# Fitting a minibinder to a DinB-like domain

The site on this DinB-like domain-containing protein, from the Bacteroidota/Chlorobiota group, posed a problem of mixed chemistry. Acidic and basic side chains lay close together, many on loops, beside strands bearing hydrophobic residues. A binder side chain that suited one charge could easily be repelled by its neighbour.

Target sequence: MKPLTSVDSIKDPYTKRILSNTLGKDAFKLYSATPTRLQRAVKGLTVKQCATPPAKGKWSIAQIVAHLCDAEIVGGWRLRMIIAQSGTAIQAYDEKKWAAAFRYEKINWKHSLELFATLRKSNVSILESITKAQWNHFGMHEERGKESVERIVQMYAGHDVNHVKQVESIVKNFK

Starting minibinder, 81 residues: SVFAGLPAPRLEVLLGVEMRRLERVLRQIANGGAPDPYATEGAAEEQEPMSVEDLIELAEEIIEIIEEIIEELEAIRAAQQ

Co-folded model of the target and the binder:
């Protein structure tokens, strides 16, 4: 995937910040590598280490992994709907409401990590098989507007970079 | 246009999506640029407010998209006559 060289044309601050994590990089390679990077970052951690938030109001490693898993479920659905049918509506979801409703602080993070990695592998396999035209298929996100398959992959890659760095930062504080 | 060739029922769904997106942006403008507290992806991460000027520009862009969808719907109706 050809690297983005600028985000200056992006008005939405969230989109601009997330896409900035992919500047000068192959976003599909980043997207594909996340399971290995995340697995490496959490290797050998205890249940207590993963359950302990680094500060009040911040997510623990377990909560971050649960979020990545649920984001991957959402992303996998979006990719399938848009690849199969261009011009698909994309529903947003409330990340904080999901974290509370599903009690991320109590979730089995190892199970979430396994599911995330398996779902990402499935999504990568689909993306490797699609045509050039399908990469340009688009959905209309109710908060962000038009997003092509390519843009969705860029957004997930940038989102991954953000959260993996967050996990790595927490892990550094254990050592 | 990226909307060309889409069937009318699909275009009608997308029109509704963009109309609701416009409503949210207009609500943010009315609230001085504050983020919408009820429906936000990225809510787990701190969000920066947009300036009212940037929100107005965004509203104008959404209106242009709505007009493109309407033009495509009109073209479909004309072709059916």
């Amino acid at each position: 995937m050809k690297p983005l060289t600028s985000v200056d044309s992006i008005k939405d601050p969230y989109t601009k910040r997330i896409l900035s994590n992919t500047l000068g990089k192959d976003a599909f390679k980043l997207y594909s590598a996340t399971p290995t990077r995340l697995q490496r970052a959490v290797k050998g951690l205890t249940v207590k280490q993963c359950a302990t938030p680094p500060a009040k109001g911040k997510w623990s490693i377990a909560q971050i992994v649960a979020h990545l898993c649920d984001a991957e479920i959402v992303g996998g659905w979006r990719l399938r709907m848009i690849i199969a049918q261009s011009g698909t509506a994309i529903q947003a979801y409330d990340e904080k409401k999901w974290a509370a409703a599903f009690r991320y602080e109590k979730i089995n993070w190892k199970h979430s990590l396994e599911l995330f990695a398996t779902l990402r592998k499935s999504n990568v396999s689909i993306l490797e098989s699609i045509t050039k035209a399908q990469w340009n298929h688009f959905g209309m996100h109710e908060e962000r507007g038009k997003e092509s398959v390519e843009r969705i992959v860029q957004m997930y890659a940038g989102h991954d970079v953000n959260h993996v760095k967050q996990v790595e930062s927490i892990v550094k504080n254990f050592k | 246009s990226v909307f060309a060739g889409l069937p009318a029922p699909r275009l009608e769904v997308l029109l509704g999506v963009e109309m609701r997106r416009l409503e949210r942006v207009l609500r943010q403008i009315a609230n001085g640029g504050a983020p919408d507290p009820y429906a936000t992806e990225g809510a787990a991460e701190e969000q920066e407010p947009m300036s009212v000027e940037d929100l107005i520009e965004l509203a104008e862009e959404i209106i242009e998209i709505i007009e493109e969808i309407i033009e495509e719907l009109e073209a479909i109706r004309a072709a059916q006559q």

All structures and binding outcomes here were computational estimates, and none was measured. Each variant was made from the running best and compared with it.

## The central loop and the binder's N-terminal region

E41Y+A43Q was predicted to weaken binding. In the binder's central loop, Glu41 had formed salt bridges with target Arg78 and Arg144 and a hydrogen bond with His141. Tyr41 instead reached target Asp12, Tyr14 and Glu143, while Gln43 lost alanine's backbone hydrogen bond to target Lys96. Binder Glu45 also let go of target Arg17 and Asn162. Lost charge pairing was a plausible cause, and the starting design remained the running best.

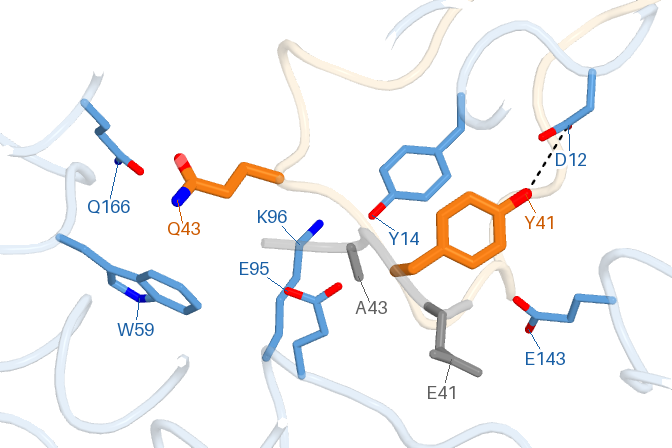
E41Y+A43Q near target Asp12, Tyr14, Lys96 and Glu143, with old side chains gray, new ones orange and target residues blue. Throughout, dashed lines are the polar contacts of just the one model drawn; the description keeps to bonds found in a majority of the models.

R10Q+A39R was predicted to strengthen binding. On the first helix, Arg10 had rested against target Gln85 and Gly87, whereas Gln10 hydrogen-bonded to Gln85 and the backbone of Ser86 and Gly87. In the loop, Ala39 had hardly reached the target, but Arg39 formed salt bridges with its Asp12 and Glu143. An amide suits exposed backbone and arginine can span neighbouring acids, so either mutation could have helped. Both were carried forward.

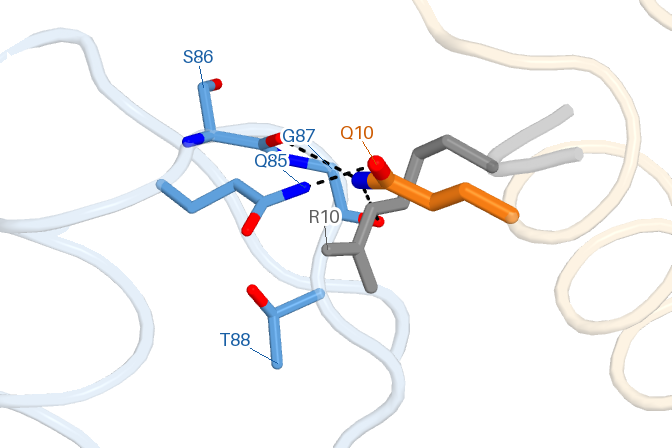
R10Q beside target Gln85, Ser86, Gly87 and Thr88.

With F3L+R39H, predicted affinity decreased sharply. His39 hydrogen-bonded to target Glu143 but, being shorter and mostly neutral, did not reproduce arginine's salt bridges. Near the binder's N-terminus, Leu3 only grazed target Phe138, against which Phe3 had lain. Charge pairing and aromatic contact were lost together, so their costs could not be separated.

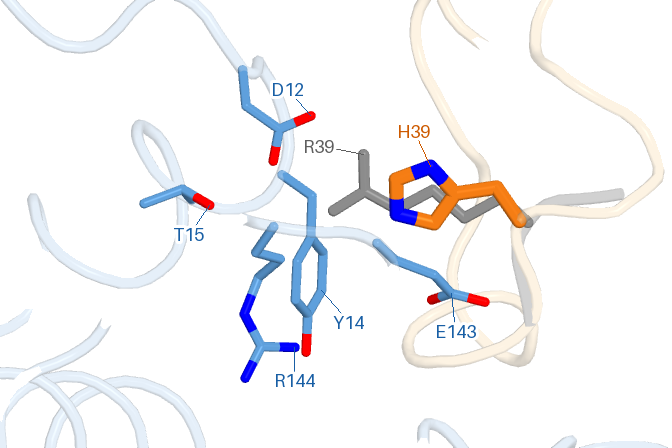
R39H with target Asp12, Tyr14, Glu143 and Arg144.

L6I+E57S left predicted affinity about the same. Binder Leu6 had skimmed target Ser86 and Gly87, and Ile6 settled against Phe138. On the second helix, Ser57 gave up glutamate's salt bridge to target Lys11. The changes may have cancelled, or each may have mattered little. Neither was kept.

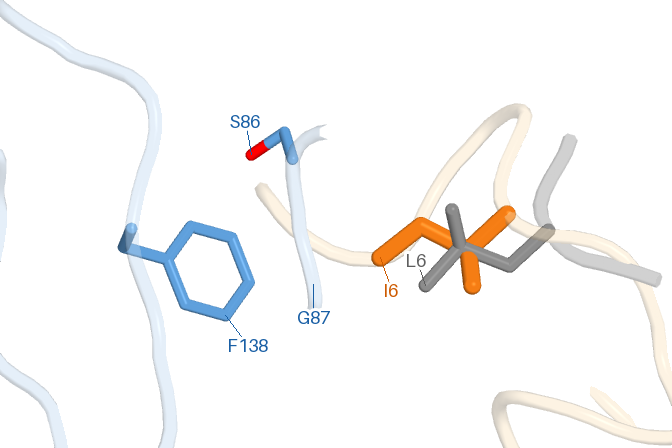
L6I near target Ser86, Gly87 and Phe138.

## The acidic stretch of the loop

E41F+E45K was predicted to weaken binding greatly. Phe41 lay against target Asp94, without glutamate's links to Arg78, Arg144 and His141. Lys45 lost the salt bridge to target Arg17 and the hydrogen bond to Asn162, and nearby binder residues lost hydrogen bonds too. Putting a ring and a positive charge where acids had faced arginines probably unseated the loop.

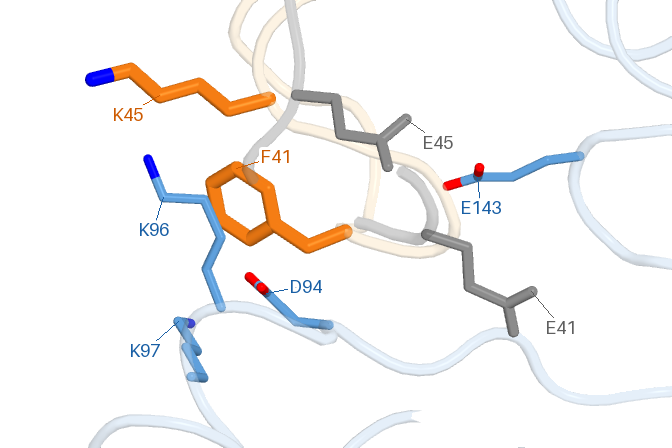
E41F+E45K, with the old binder laid onto the new pose, near target Asp94, Lys96, Lys97 and Glu143.

E45Q+E48N made no appreciable difference to predicted binding and was set aside. Gln45 replaced glutamate's salt bridge to target Arg17 and hydrogen bond to Asn162 with a bond from its own backbone to Arg17. Asn48 drew back from target Pro13. Apparently, a negative charge at binder position 45 was dispensable here.

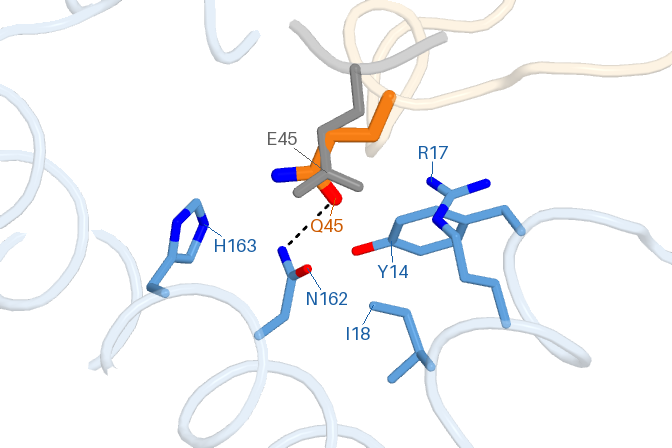
E45Q among target Tyr14, Arg17, Asn162 and His163.

Predicted affinity decreased with E18N+E41I. On the first helix, Asn18 touched target Met140 as Glu18 had. Ile41 fitted against target Tyr14, His141, Glu143 and Arg144, but could form no salt bridges, and binder Arg39 lost its pairing with target Glu143. Hydrophobic contact seemed a poor substitute for a carboxylate in this polar pocket.

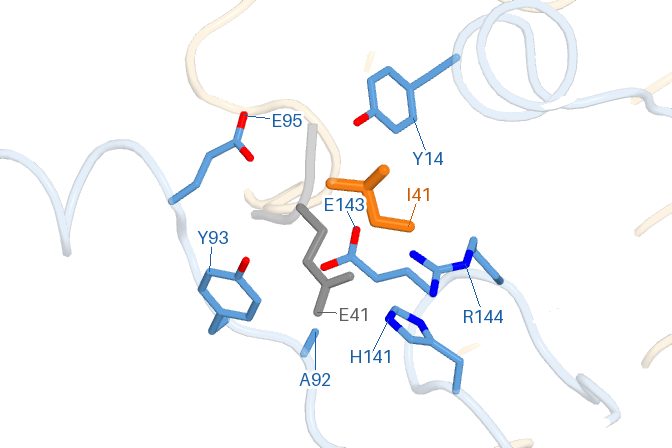
E41I among target Tyr14, His141, Glu143 and Arg144.

Y38F+E41S lowered predicted affinity. Binder residue 38 scarcely met target Glu143 with either ring. Ser41 hydrogen-bonded to target Glu143 and Arg144, but lacked glutamate's charge and no longer reached Arg78. This suggested that polarity alone was not enough at position 41.

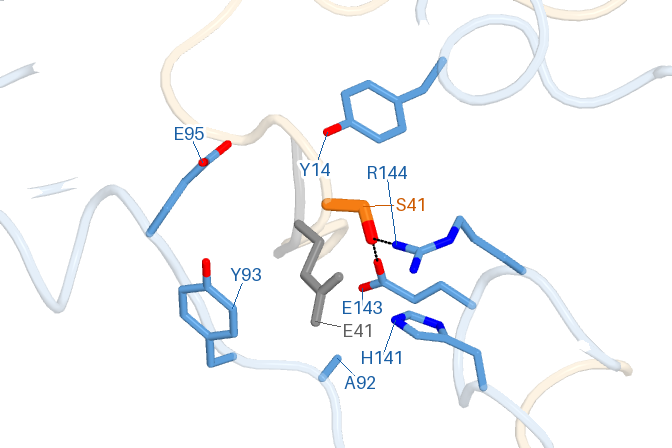
E41S with target Tyr14, His141, Glu143 and Arg144.

## The loop's backbone and flanking residues

With L6I+A43S, predicted affinity was essentially unchanged. Ala43 had bonded to target Lys96 through its backbone, while Ser43 hydrogen-bonded to target Asp94 and the backbone of Glu95 and Lys96. This time Ile6 only brushed target Phe138. New hydrogen bonds may merely repay the cost of displacing water, and the running best stayed as it was.

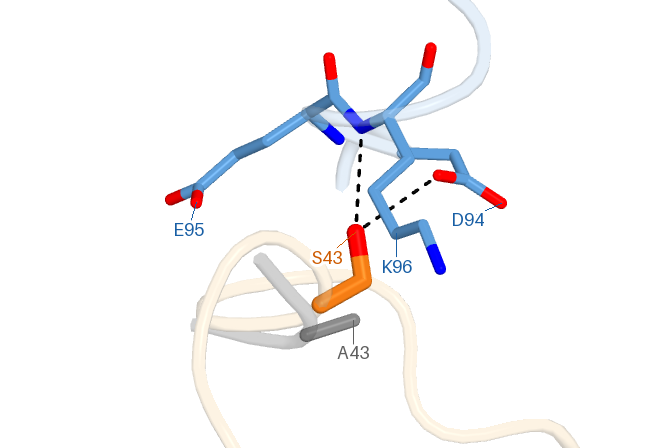
A43S beside target Asp94, Glu95 and Lys96.

R24Y+T40H was predicted to weaken binding. On the first helix, Arg24 had hydrogen-bonded to the backbone of target Glu142, whereas Tyr24 found no lasting partner. His40 kept its backbone bond to target Glu143 but lost threonine's side-chain bonds to Glu143 and the Tyr93 backbone. Both rings can form hydrogen bonds, but their shapes probably put the donors in less useful places.

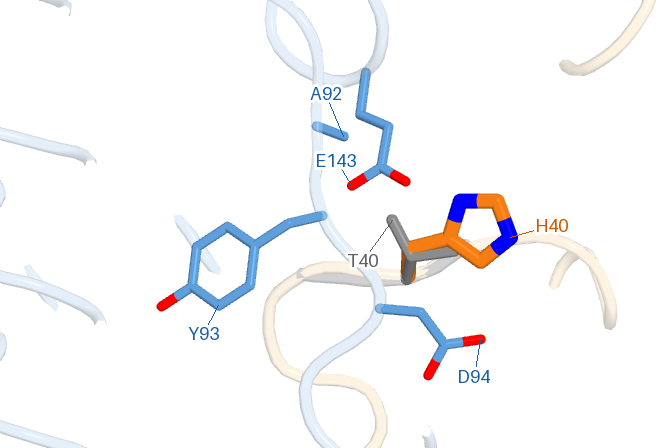
T40H near target Ala92, Tyr93, Asp94 and Glu143.

E41D+A43E decreased predicted affinity. Asp41 retained the salt bridges to target Arg78 and Arg144, but sat near the like charge of Glu95. Glu43 bonded to target Glu95 and His163 in place of Lys96. Further along, binder Ala44 lost target Trp59, and binder Glu45 lost target Arg17 and Asn162. The shorter acid may have tugged the loop out of position, or the added acid may have disturbed it.

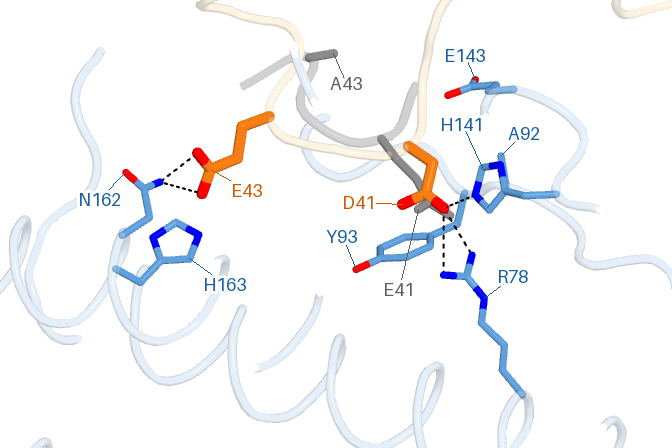
E41D+A43E with target Arg78, Tyr93, His141, Asn162 and His163.

R27E+E46P increased predicted affinity and became the running best. Residue 27, on the first helix, had no persistent target contact in either form, and Pro46 lost glutamate's backbone hydrogen bond to target Arg17. The contacts did not explain the gain. Proline restricts backbone motion and might have steadied the loop, but it was never tested alone.

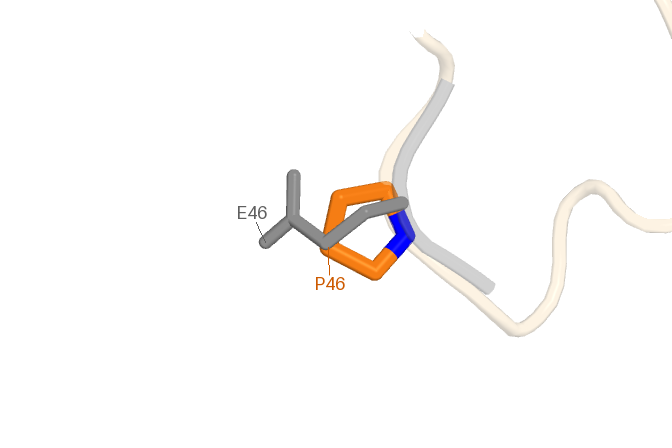
E46P, with no target residue close enough to be drawn.

## The helices and the edge of the interface

G16P+Y38R had little effect on predicted binding and was not kept. Position 16, in the first helix, stayed clear of the target, and Arg38, like Tyr38, only skimmed target Glu143. Placing a positive charge near an acid did not by itself create a salt bridge.

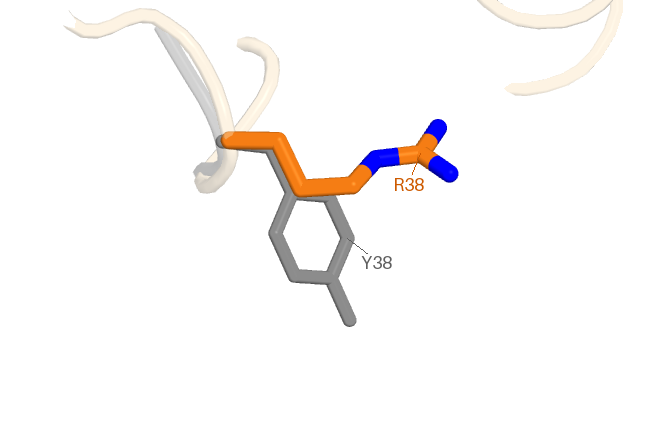
Y38R, with no target residue within drawing distance.

For R21K+E45D, predicted affinity fell steeply. On the first helix, Arg21 had lain against target Glu142 and Gly145. Lys21 kept the former, lost the latter and hydrogen-bonded to the backbone of target His141. Asp45 still paired with target Arg17 but lost Asn162, binder Ala44 left target Trp59, and binder Glu41 came near the like charge of target Glu143. The Asn162 and Trp59 contacts had also vanished in the Gln45 variant without penalty, so those losses hardly explained this one. Conserving charge did not conserve the fit.

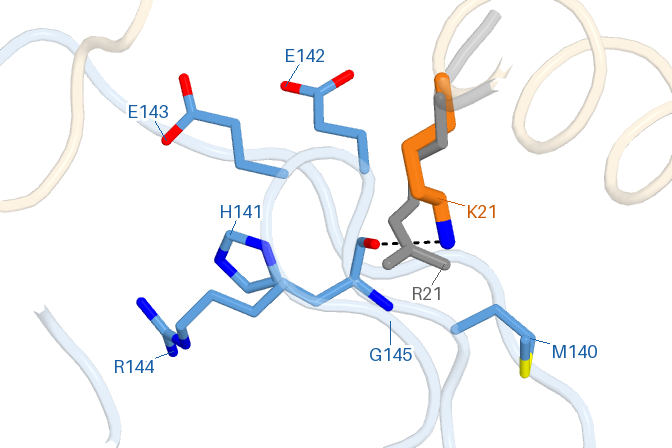
R21K beside target His141, Glu142, Glu143 and Gly145.

E23A+L55A was predicted to strengthen binding, and both mutations were kept. Neither position, one on each helix, engaged the target before or after. Elsewhere, binder Val17 gained contact with target Met140 and binder Arg21 with target Arg144, while binder Glu48 and Met50 lost target Pro13 and Lys11, respectively. Alanine favors helices and may have altered how they sat, but the contacts gave no direct explanation.

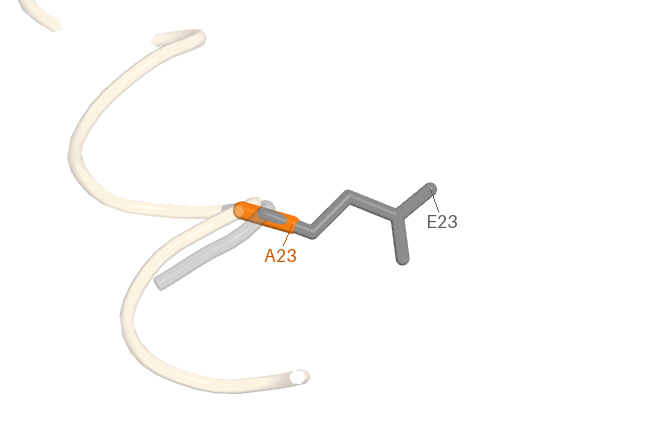
E23A, with no target residue near enough to be shown.

## The whole interface

The overall best design carried R10Q+E23A+R27E+A39R+E46P+L55A. Its predicted binding was far stronger than that of the starting design, and its interface was modelled with confidence.

Final sequence: SVFAGLPAPQLEVLLGVEMRRLARVLEQIANGGAPDPYRTEGAAEPQEPMSVEDAIELAEEIIEIIEEIIEELEAIRAAQQ

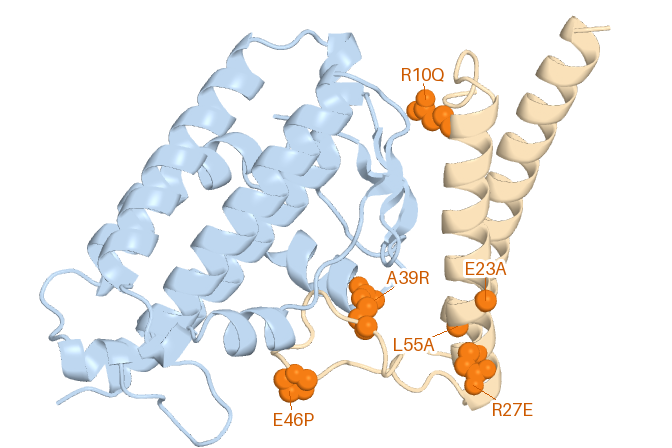
The final complex, with the target pale blue, the binder pale orange and side chains that differ from the start as orange spheres.

The predictions favored a binder loop that matched the target's charges locally. At its centre was Glu41, facing target Arg78, Arg144 and His141. Every variant that replaced it fared worse, though each carried a second mutation. Beside it, the favored residues were arginine at 39, spanning target Asp12 and Glu143, and threonine at 40, offering a compact hydroxyl.

On the first helix, the predictions favored glutamine at 10 for the target's Gln85 to Gly87 loop, and keeping arginine at 21 and 24 near its Glu142 to Gly145 loop. Binder Phe3, Leu14 and Val17 covered the hydrophobic patch around target Phe138 and Met140. Positions with little or no target contact were also worth varying, whereas the binder's charges at 45 and 57 appeared negotiable.

The predictions argued against aromatic, aliphatic or shorter side chains at binder position 41, against histidine at 39 or 40, and against lysine at 45, all judged from paired mutations. They also gave no grounds for assuming that a same-charge swap would be harmless, or that extra hydrogen bonds would raise predicted affinity.